The target is a PilZ domain-containing protein from Sphingomonadales.

Target sequence: MQPRSRHRITVDIPVVVTTVLDSMEGTIVDLSEGGAQVAGCGLPVRSQCQIDYEGHVVFGTVQWSEEDRMGIRFPYELADGPLFDRLEIARAARLTPTALQPRTLGARPAGGFGRRFG

Starting minibinder sequence: FNERGMRRAAERGDVEAYEELKRDREEFKREGRRRAKSEAQRRRLERMVANGDEALRRWKELLREFQ

Predicted starting complex, target first:
Amino acid sequence: MQPRSRHRITVDIPVVVTTVLDSMEGTIVDLSEGGAQVAGCGLPVRSQCQIDYEGHVVFGTVQWSEEDRMGIRFPYELADGPLFDRLEIARAARLTPTALQPRTLGARPAGGFGRRFG
Amino acid sequence: FNERGMRRAAERGDVEAYEELKRDREEFKREGRRRAKSEAQRRRLERMVANGDEALRRWKELLREFQ
């Protein structure tokens, strides 16, 4: 059975959202392969926009819109690019939080979490 | 842009997603021309249209490649 899970991950990724009228700054606060929740701006439902992150464009359609937040759907799954890299980093952090996997980076004490100076 | 995602959709033969994007892009062009009033807005519209046209062209080629 193929899972269709769209595990949304809480993130904090500043982006530029561009519409025909304006380019505006926003923050992705929730992200998955299928879409994002953007805070700090709002557009009418069904608006087409392009999300720019680190020079790479992702297409989006506004699915719902509130006063200062909106939900964006991607036309096809996000699977590479800088925004996908951020999603993968955020997912890895949730599976292996620092306290759960205190890999020593030279600054961590043996037998637990730690640092060379804290 | 998200090339791997587009390739995966094309590999699945997701013609409906392609057709939906195509319809959305055509509506975007129509509404954009109605809404863009300033020269800056029209230049932005052209850039956004160009991005979408390139994506549709690539997706169409990928669909044919996997069909």

All structures and binding effects here are computed predictions, not experimental findings.

Problem: How would the mutation R44V change the starting binder's engagement with the target?

Solution: It is predicted to weaken engagement. R44, in binder helix 3, lies against target T18, T19, V20 and D22 and hydrogen-bonds to the backbone of V20 and L21. Valine makes no lasting contact, and binder L45 also loses target V20. Valine probably lacks both the reach and the hydrogen-bond donors to hold this loop. R44 stays.

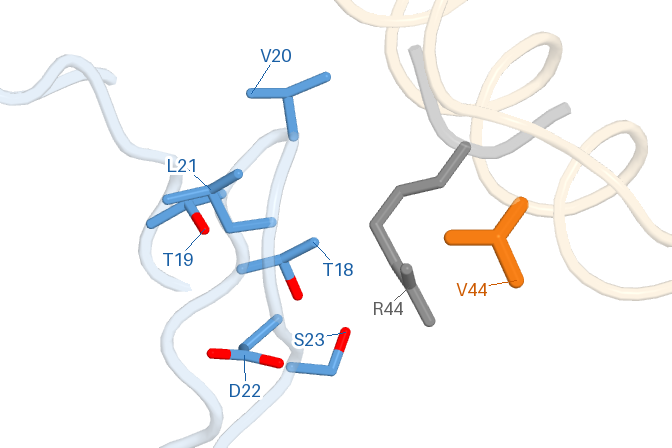
R44V beside target T18 through S23, with the old side chain gray, the new one orange and target residues blue. These views use one predicted model apiece and draw its polar contacts as dashes; the text counts only contacts that most of the models share.

Problem: Is D24R a good idea or a bad idea for binding?

Solution: A bad idea; predicted binding drops sharply. D24, in binder helix 2, only grazes target Q48 and T61, and the arginine variant cannot be placed reliably on the target. A long, positive side chain may be crowded or repelled near target R46 and R73, though no contacts confirm this. D24 stays.

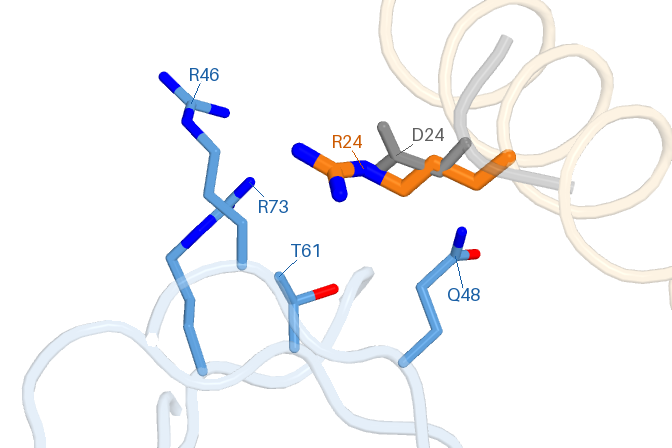
D24R with target R46, Q48, T61 and R73.

Problem: Suppose M6N and Q41V are introduced together. What happens to binding?

Solution: Modelled binding decreases greatly. Beforehand, M6 in binder helix 1 rests on target Y76, and Q41 in helix 3 rests on target L21. Afterward, no dependable bound arrangement emerges. Asparagine may be too polar for the tyrosine ring, or valine too short to reach the leucine, but this step cannot separate the two. Neither mutation is kept.

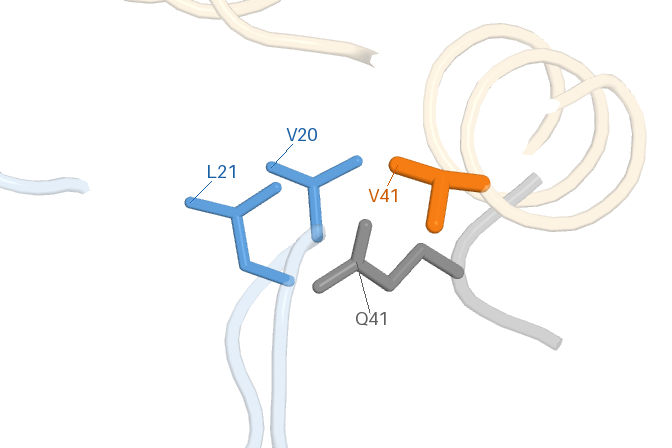
Q41V with target V20 and L21.

Problem: What consequence would you predict from G52Y for target engagement?

Solution: Much stronger engagement is predicted. G52, in binder helix 3, has no side chain and hardly reaches target F59. Tyrosine settles against that ring, and the added aromatic surface probably outweighs the contact lost between binder M48 and target C49. The G52Y variant becomes the best design so far, the basis for further mutations and comparisons.

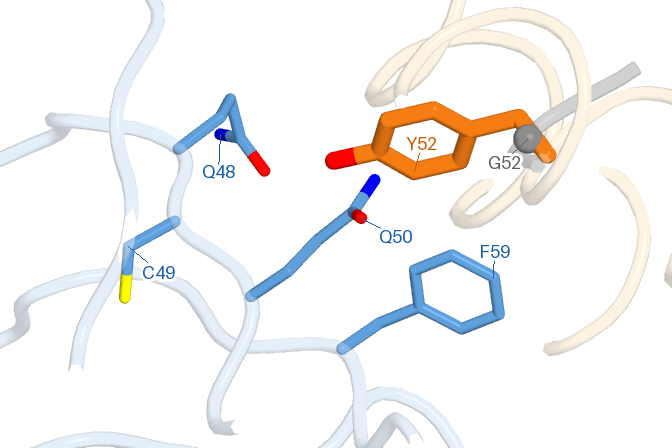
G52Y with target Q48, C49, Q50 and F59.

Problem: Are D24H and Y52V together likely to make the binder stickier toward the target?

Solution: No, it is predicted to be less sticky. Binder H24 keeps the aspartate's contact with target Q48, adds F59 and G60, and hydrogen-bonds to T61, while binder V52 still meets target F59. Elsewhere, binder E20 gains target T61 and P75, binder L21 shifts from target P75 to Y76, and binder L45 loses target V20. Losing the large ring may cost more than the new contacts return, but neither mutation is tested alone. Both are dropped.

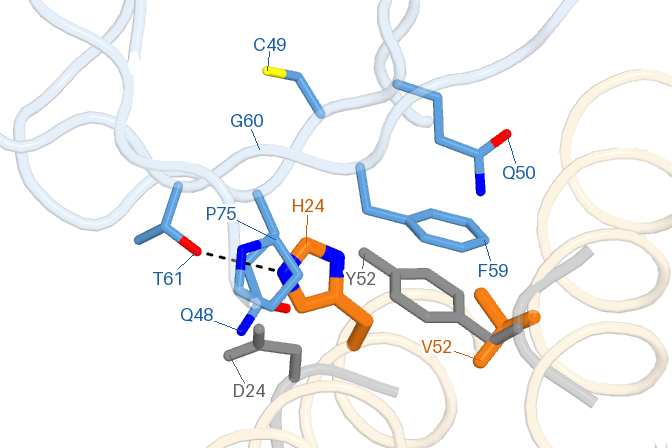
D24H and Y52V with target Q48, F59, G60, T61 and P75.

Problem: If we introduce Y52T, should we expect the binder to improve?

Solution: No, expect a decline. Threonine trades the tyrosine's contact with target F59 for a hydrogen bond to target Q50. Binder N51 also leaves target F59, and binder R44 loses its bond to the target V20 backbone. A small polar group seems a poor substitute for a ring covering this hydrophobic spot. Y52 stays.

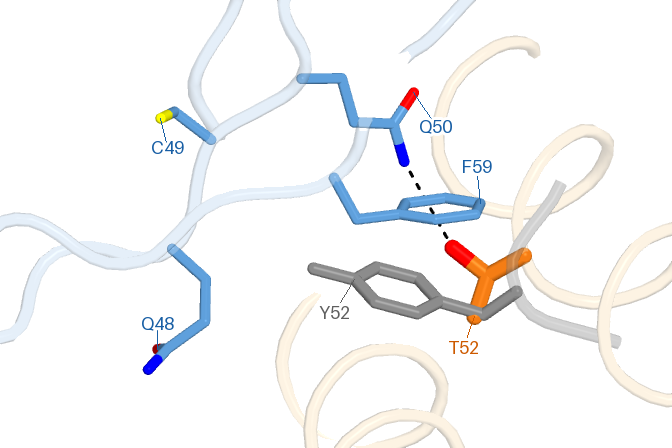
Y52T with target Q48, C49, Q50 and F59.

Problem: How would G32V change the binder's engagement with the target?

Solution: It weakens computed engagement. G32, in binder helix 2, just brushes target V20, and valine finds no stable contact. Binder E31 gains target V20, but binder L21 loses target P75, and binder R35 and Q41 lose a contact and a hydrogen bond, respectively, with target L21. The added bulk may nudge the helices out of position. G32 stays.

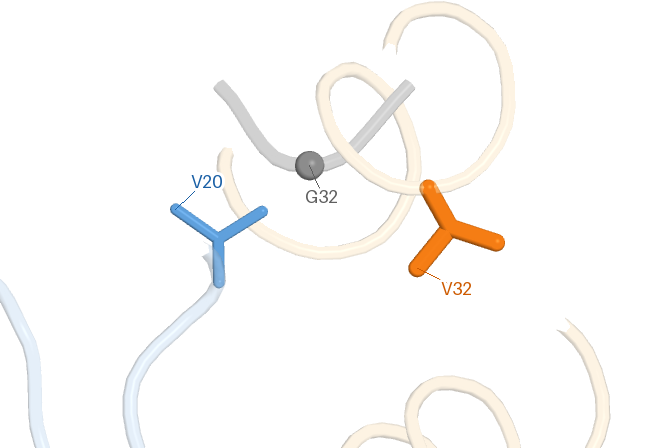
G32V with target V20.

Problem: Is F28L a good idea or a bad idea for binding?

Solution: Neither, really; predicted binding holds about steady. F28, in binder helix 2, touches target V20 and Q48. Leucine keeps only V20, while binder Y52 gains a hydrogen bond to target Q48. A nonaromatic hydrophobic side chain appears sufficient here, but with no clear gain, the best design so far retains F28.

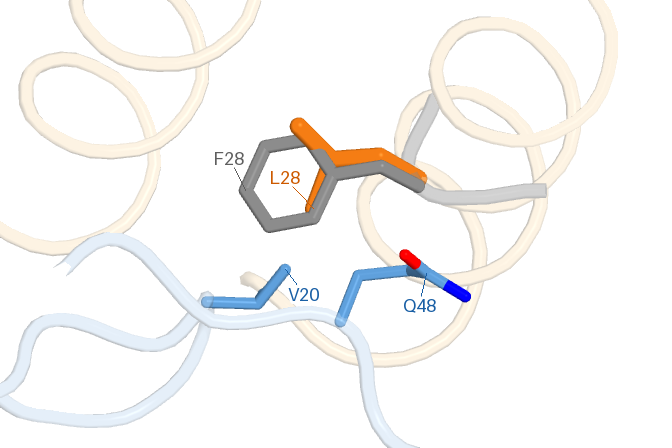
F28L with target V20 and Q48.

Problem: Suppose the next step introduces E16Q. What happens to binding?

Solution: Modelled binding stays about where it is. Neither glutamate nor glutamine at this position in binder helix 2 makes a persistent contact with the target, which probably explains why removing the charge matters so little. E16 is retained.

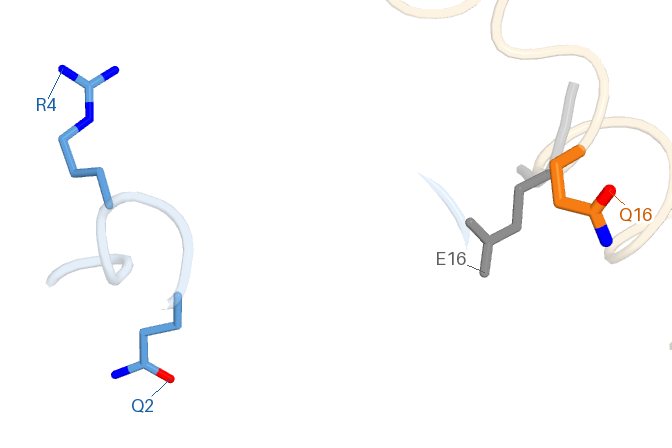
E16Q with target Q2 and R4.

Problem: What consequence would you predict from the binder mutation W59F for target engagement?

Solution: Stronger engagement is predicted. At this position in binder helix 3, tryptophan and phenylalanine both lie against target Y76, so the contacts do not explain the gain. The smaller ring may simply fit more comfortably. W59F joins G52Y in the best design so far.

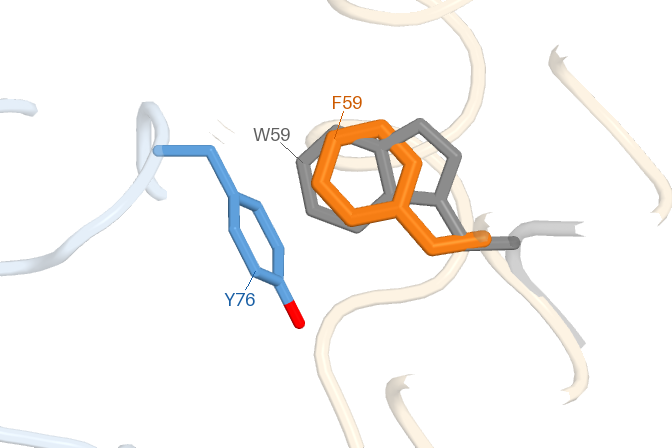
Binder W59F with target Y76.

Problem: Is the binder mutation L21Q likely to make it stickier toward the target?

Solution: No, it is predicted to be far less sticky. Binder L21, in helix 2, spans target F59 and P75. Glutamine keeps only P75, although binder F1 picks up target F59. Placing a polar amide between an aromatic ring and a proline probably sacrifices valuable hydrophobic contact. The leucine stays.

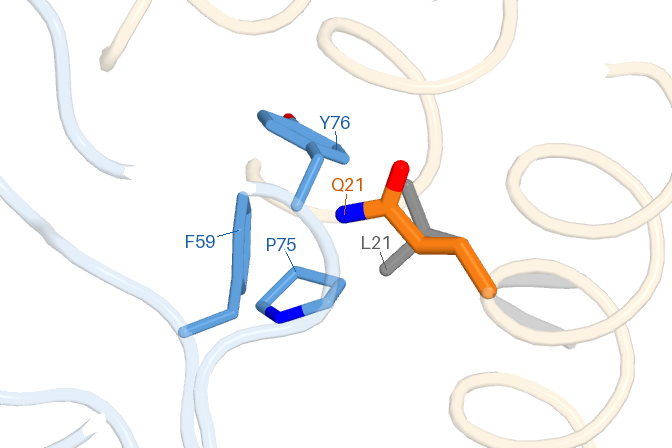
Binder L21Q with target F59, P75 and Y76.

Problem: If we introduce F28H, should we expect the binder to improve?

Solution: No, a decline is expected. Histidine keeps the contacts with target V20 and Q48, and binder R8 gains a salt bridge to target E77. However, binder R44 loses its bond to the target L21 backbone, and binder L45 loses target V20. Since leucine is tolerated at position 28, hydrophobic character seems to matter more than having a ring. F28 stays.

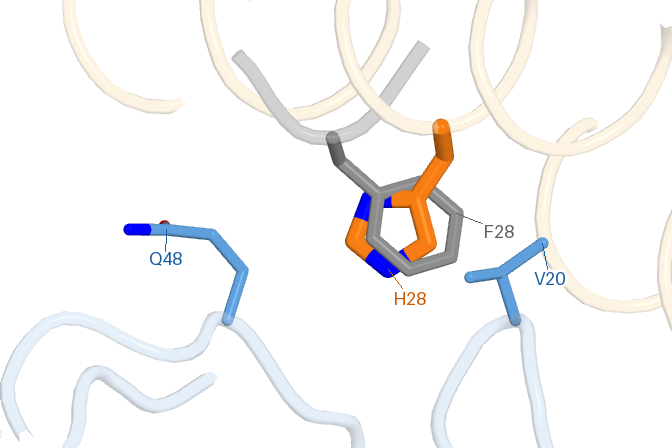
F28H with target V20 and Q48.

Problem: How would F1M and M6I together change the binder's engagement with the target?

Solution: They strengthen predicted engagement. F1, in the binder's N-terminal loop, only skims target H56, V57, Y76 and D80, whereas M1 hydrogen-bonds through its backbone to Y76. In helix 1, I6 rests on target Y76 as methionine does. Binder R8 also gains a salt bridge to target E77, and binder L21 reaches target Y76. The pair may seat this end of the binder more snugly, though neither mutation can be credited alone. Both enter the best design so far.

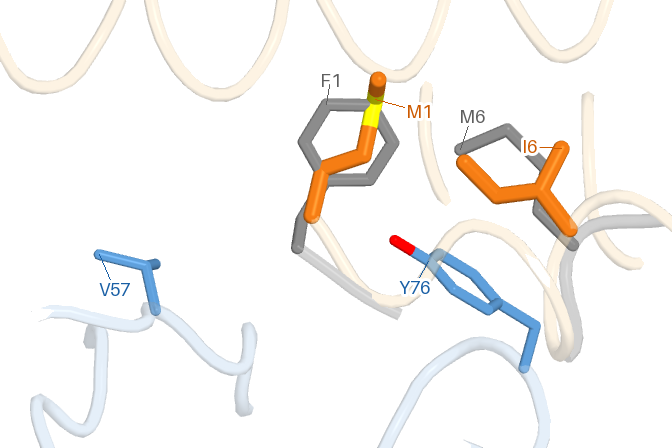
F1M and M6I with target V57 and Y76.

Problem: Is Y52P a good idea or a bad idea for binding?

Solution: A bad idea; computed binding falls steeply. Binder Y52 covers target F59, while the proline variant has no trustworthy placement on the target. Proline removes the aromatic ring and lacks the backbone NH needed for helical hydrogen bonding, so it may also distort helix 3. Y52 stays.

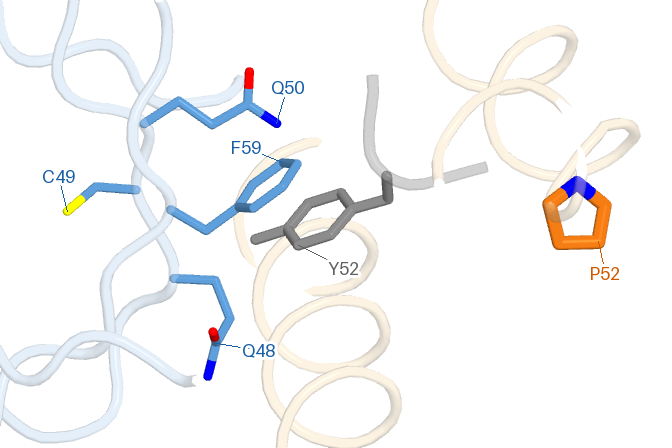
Y52P laid onto the earlier design's pose, with target Q48, C49, Q50 and F59.

Problem: Suppose R35M is introduced. What happens to binding?

Solution: Predicted binding stays roughly level. Arginine and methionine at this position in binder helix 2 both lean on target L21. The contact probably uses the nonpolar length of the side chain, with little need for a charge. R35 is retained.

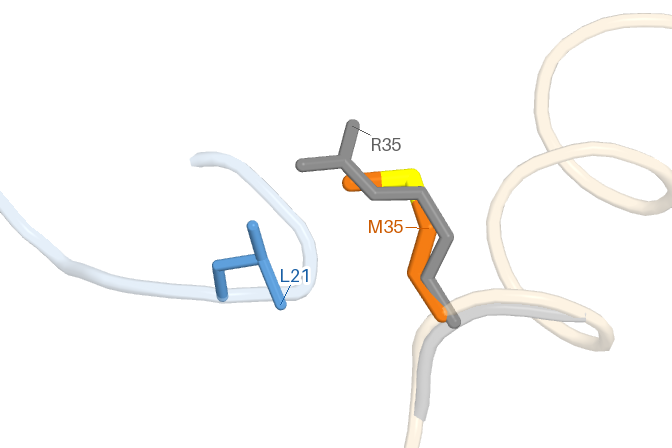
R35M with target L21.

Problem: What consequence would you predict from the binder mutation L21F for target engagement?

Solution: No meaningful change is predicted. Phenylalanine meets target F59, P75 and Y76, just as leucine does. Set beside the glutamine result, this suggests that the site needs a hydrophobic side chain but allows some freedom in its shape. The binder keeps L21.

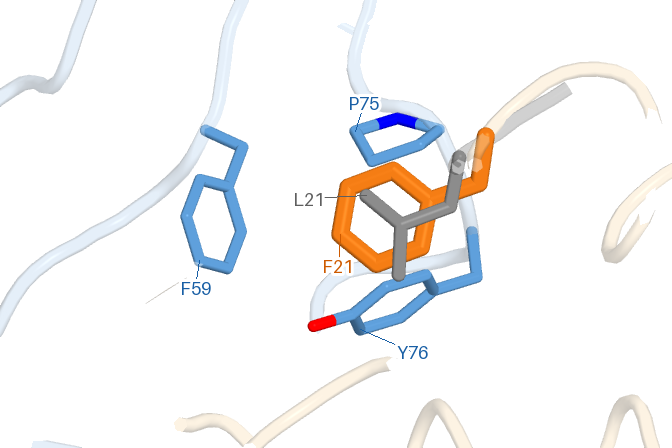
Binder L21F with target F59, P75 and Y76.

Problem: Is N2R likely to make the binder stickier toward the target?

Solution: No, it is expected to be less sticky. N2, in the binder's N-terminal loop, nestles against target Y76 and L78 and hydrogen-bonds to the backbone of E77, A79 and D80. Arginine makes only glancing contact with Y76 and D80. Binder M1 and L21 also lose target Y76, and the salt bridge from binder R8 to target E77 disappears. Although this target loop is acidic, a compact amide that fits its backbone seems more useful than a positive charge. N2 stays.

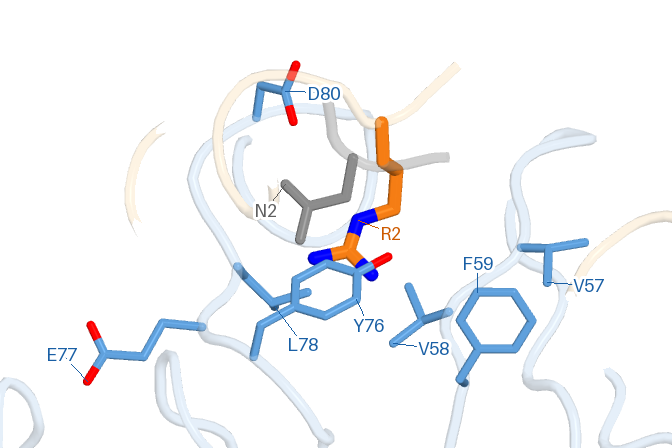
N2R with target Y76, E77, L78 and D80.

The best design overall carries F1M, M6I, G52Y and W59F, and is predicted to bind far better than the starting design.

Final sequence: MNERGIRRAAERGDVEAYEELKRDREEFKREGRRRAKSEAQRRRLERMVANYDEALRRFKELLREFQ

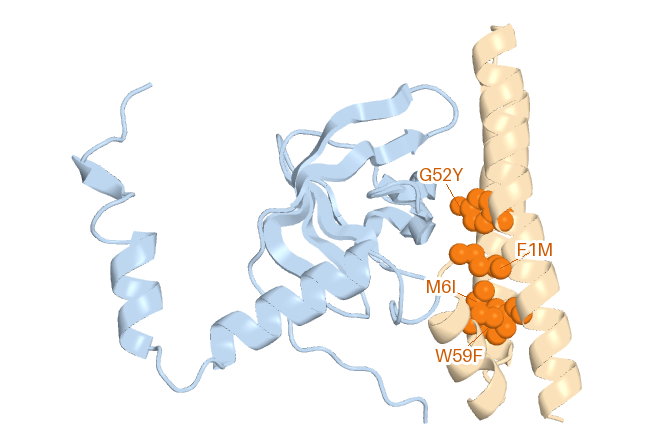
The whole final complex, with the target pale blue, the binder pale orange and the side chains that differ from the start as orange spheres.

The predictions favor a binder that covers the target's hydrophobic patch at F59, P75 and Y76. Tyrosine is the best residue tried at binder position 52, and either leucine or phenylalanine suits position 21. Phenylalanine is preferred to tryptophan at binder position 59, although its contact with target Y76 is not a steady feature of the final complex. Binder M1 and I6 are favored as a pair beside that tyrosine.

The predictions also favor hydrogen bonds to the backbone of two target loops. Binder N2 holds the stretch from target E77 to D80, while the long binder R44 reaches target V20 and L21. Nearby, binder position 28 does best with a hydrophobic phenylalanine or leucine, and position 35 accepts arginine or methionine. In the final model, binder M48 and N51 engage target Q50, and binder R8, E20 and E27 form salt bridges with target E77, R73 and R46, respectively, though no step tests these positions directly.

The changes the predictions disfavor are polar replacements at binder positions 21 and 28, small residues or proline at 52, arginine at 2 or 24, and valine in place of G32 or R44. The pairs M6N with Q41V and D24H with Y52V also fare poorly. Added bulk appears to help where it lands on a hydrophobic target surface, as at position 52, and new hydrogen bonds or salt bridges alone do not guarantee stronger predicted binding.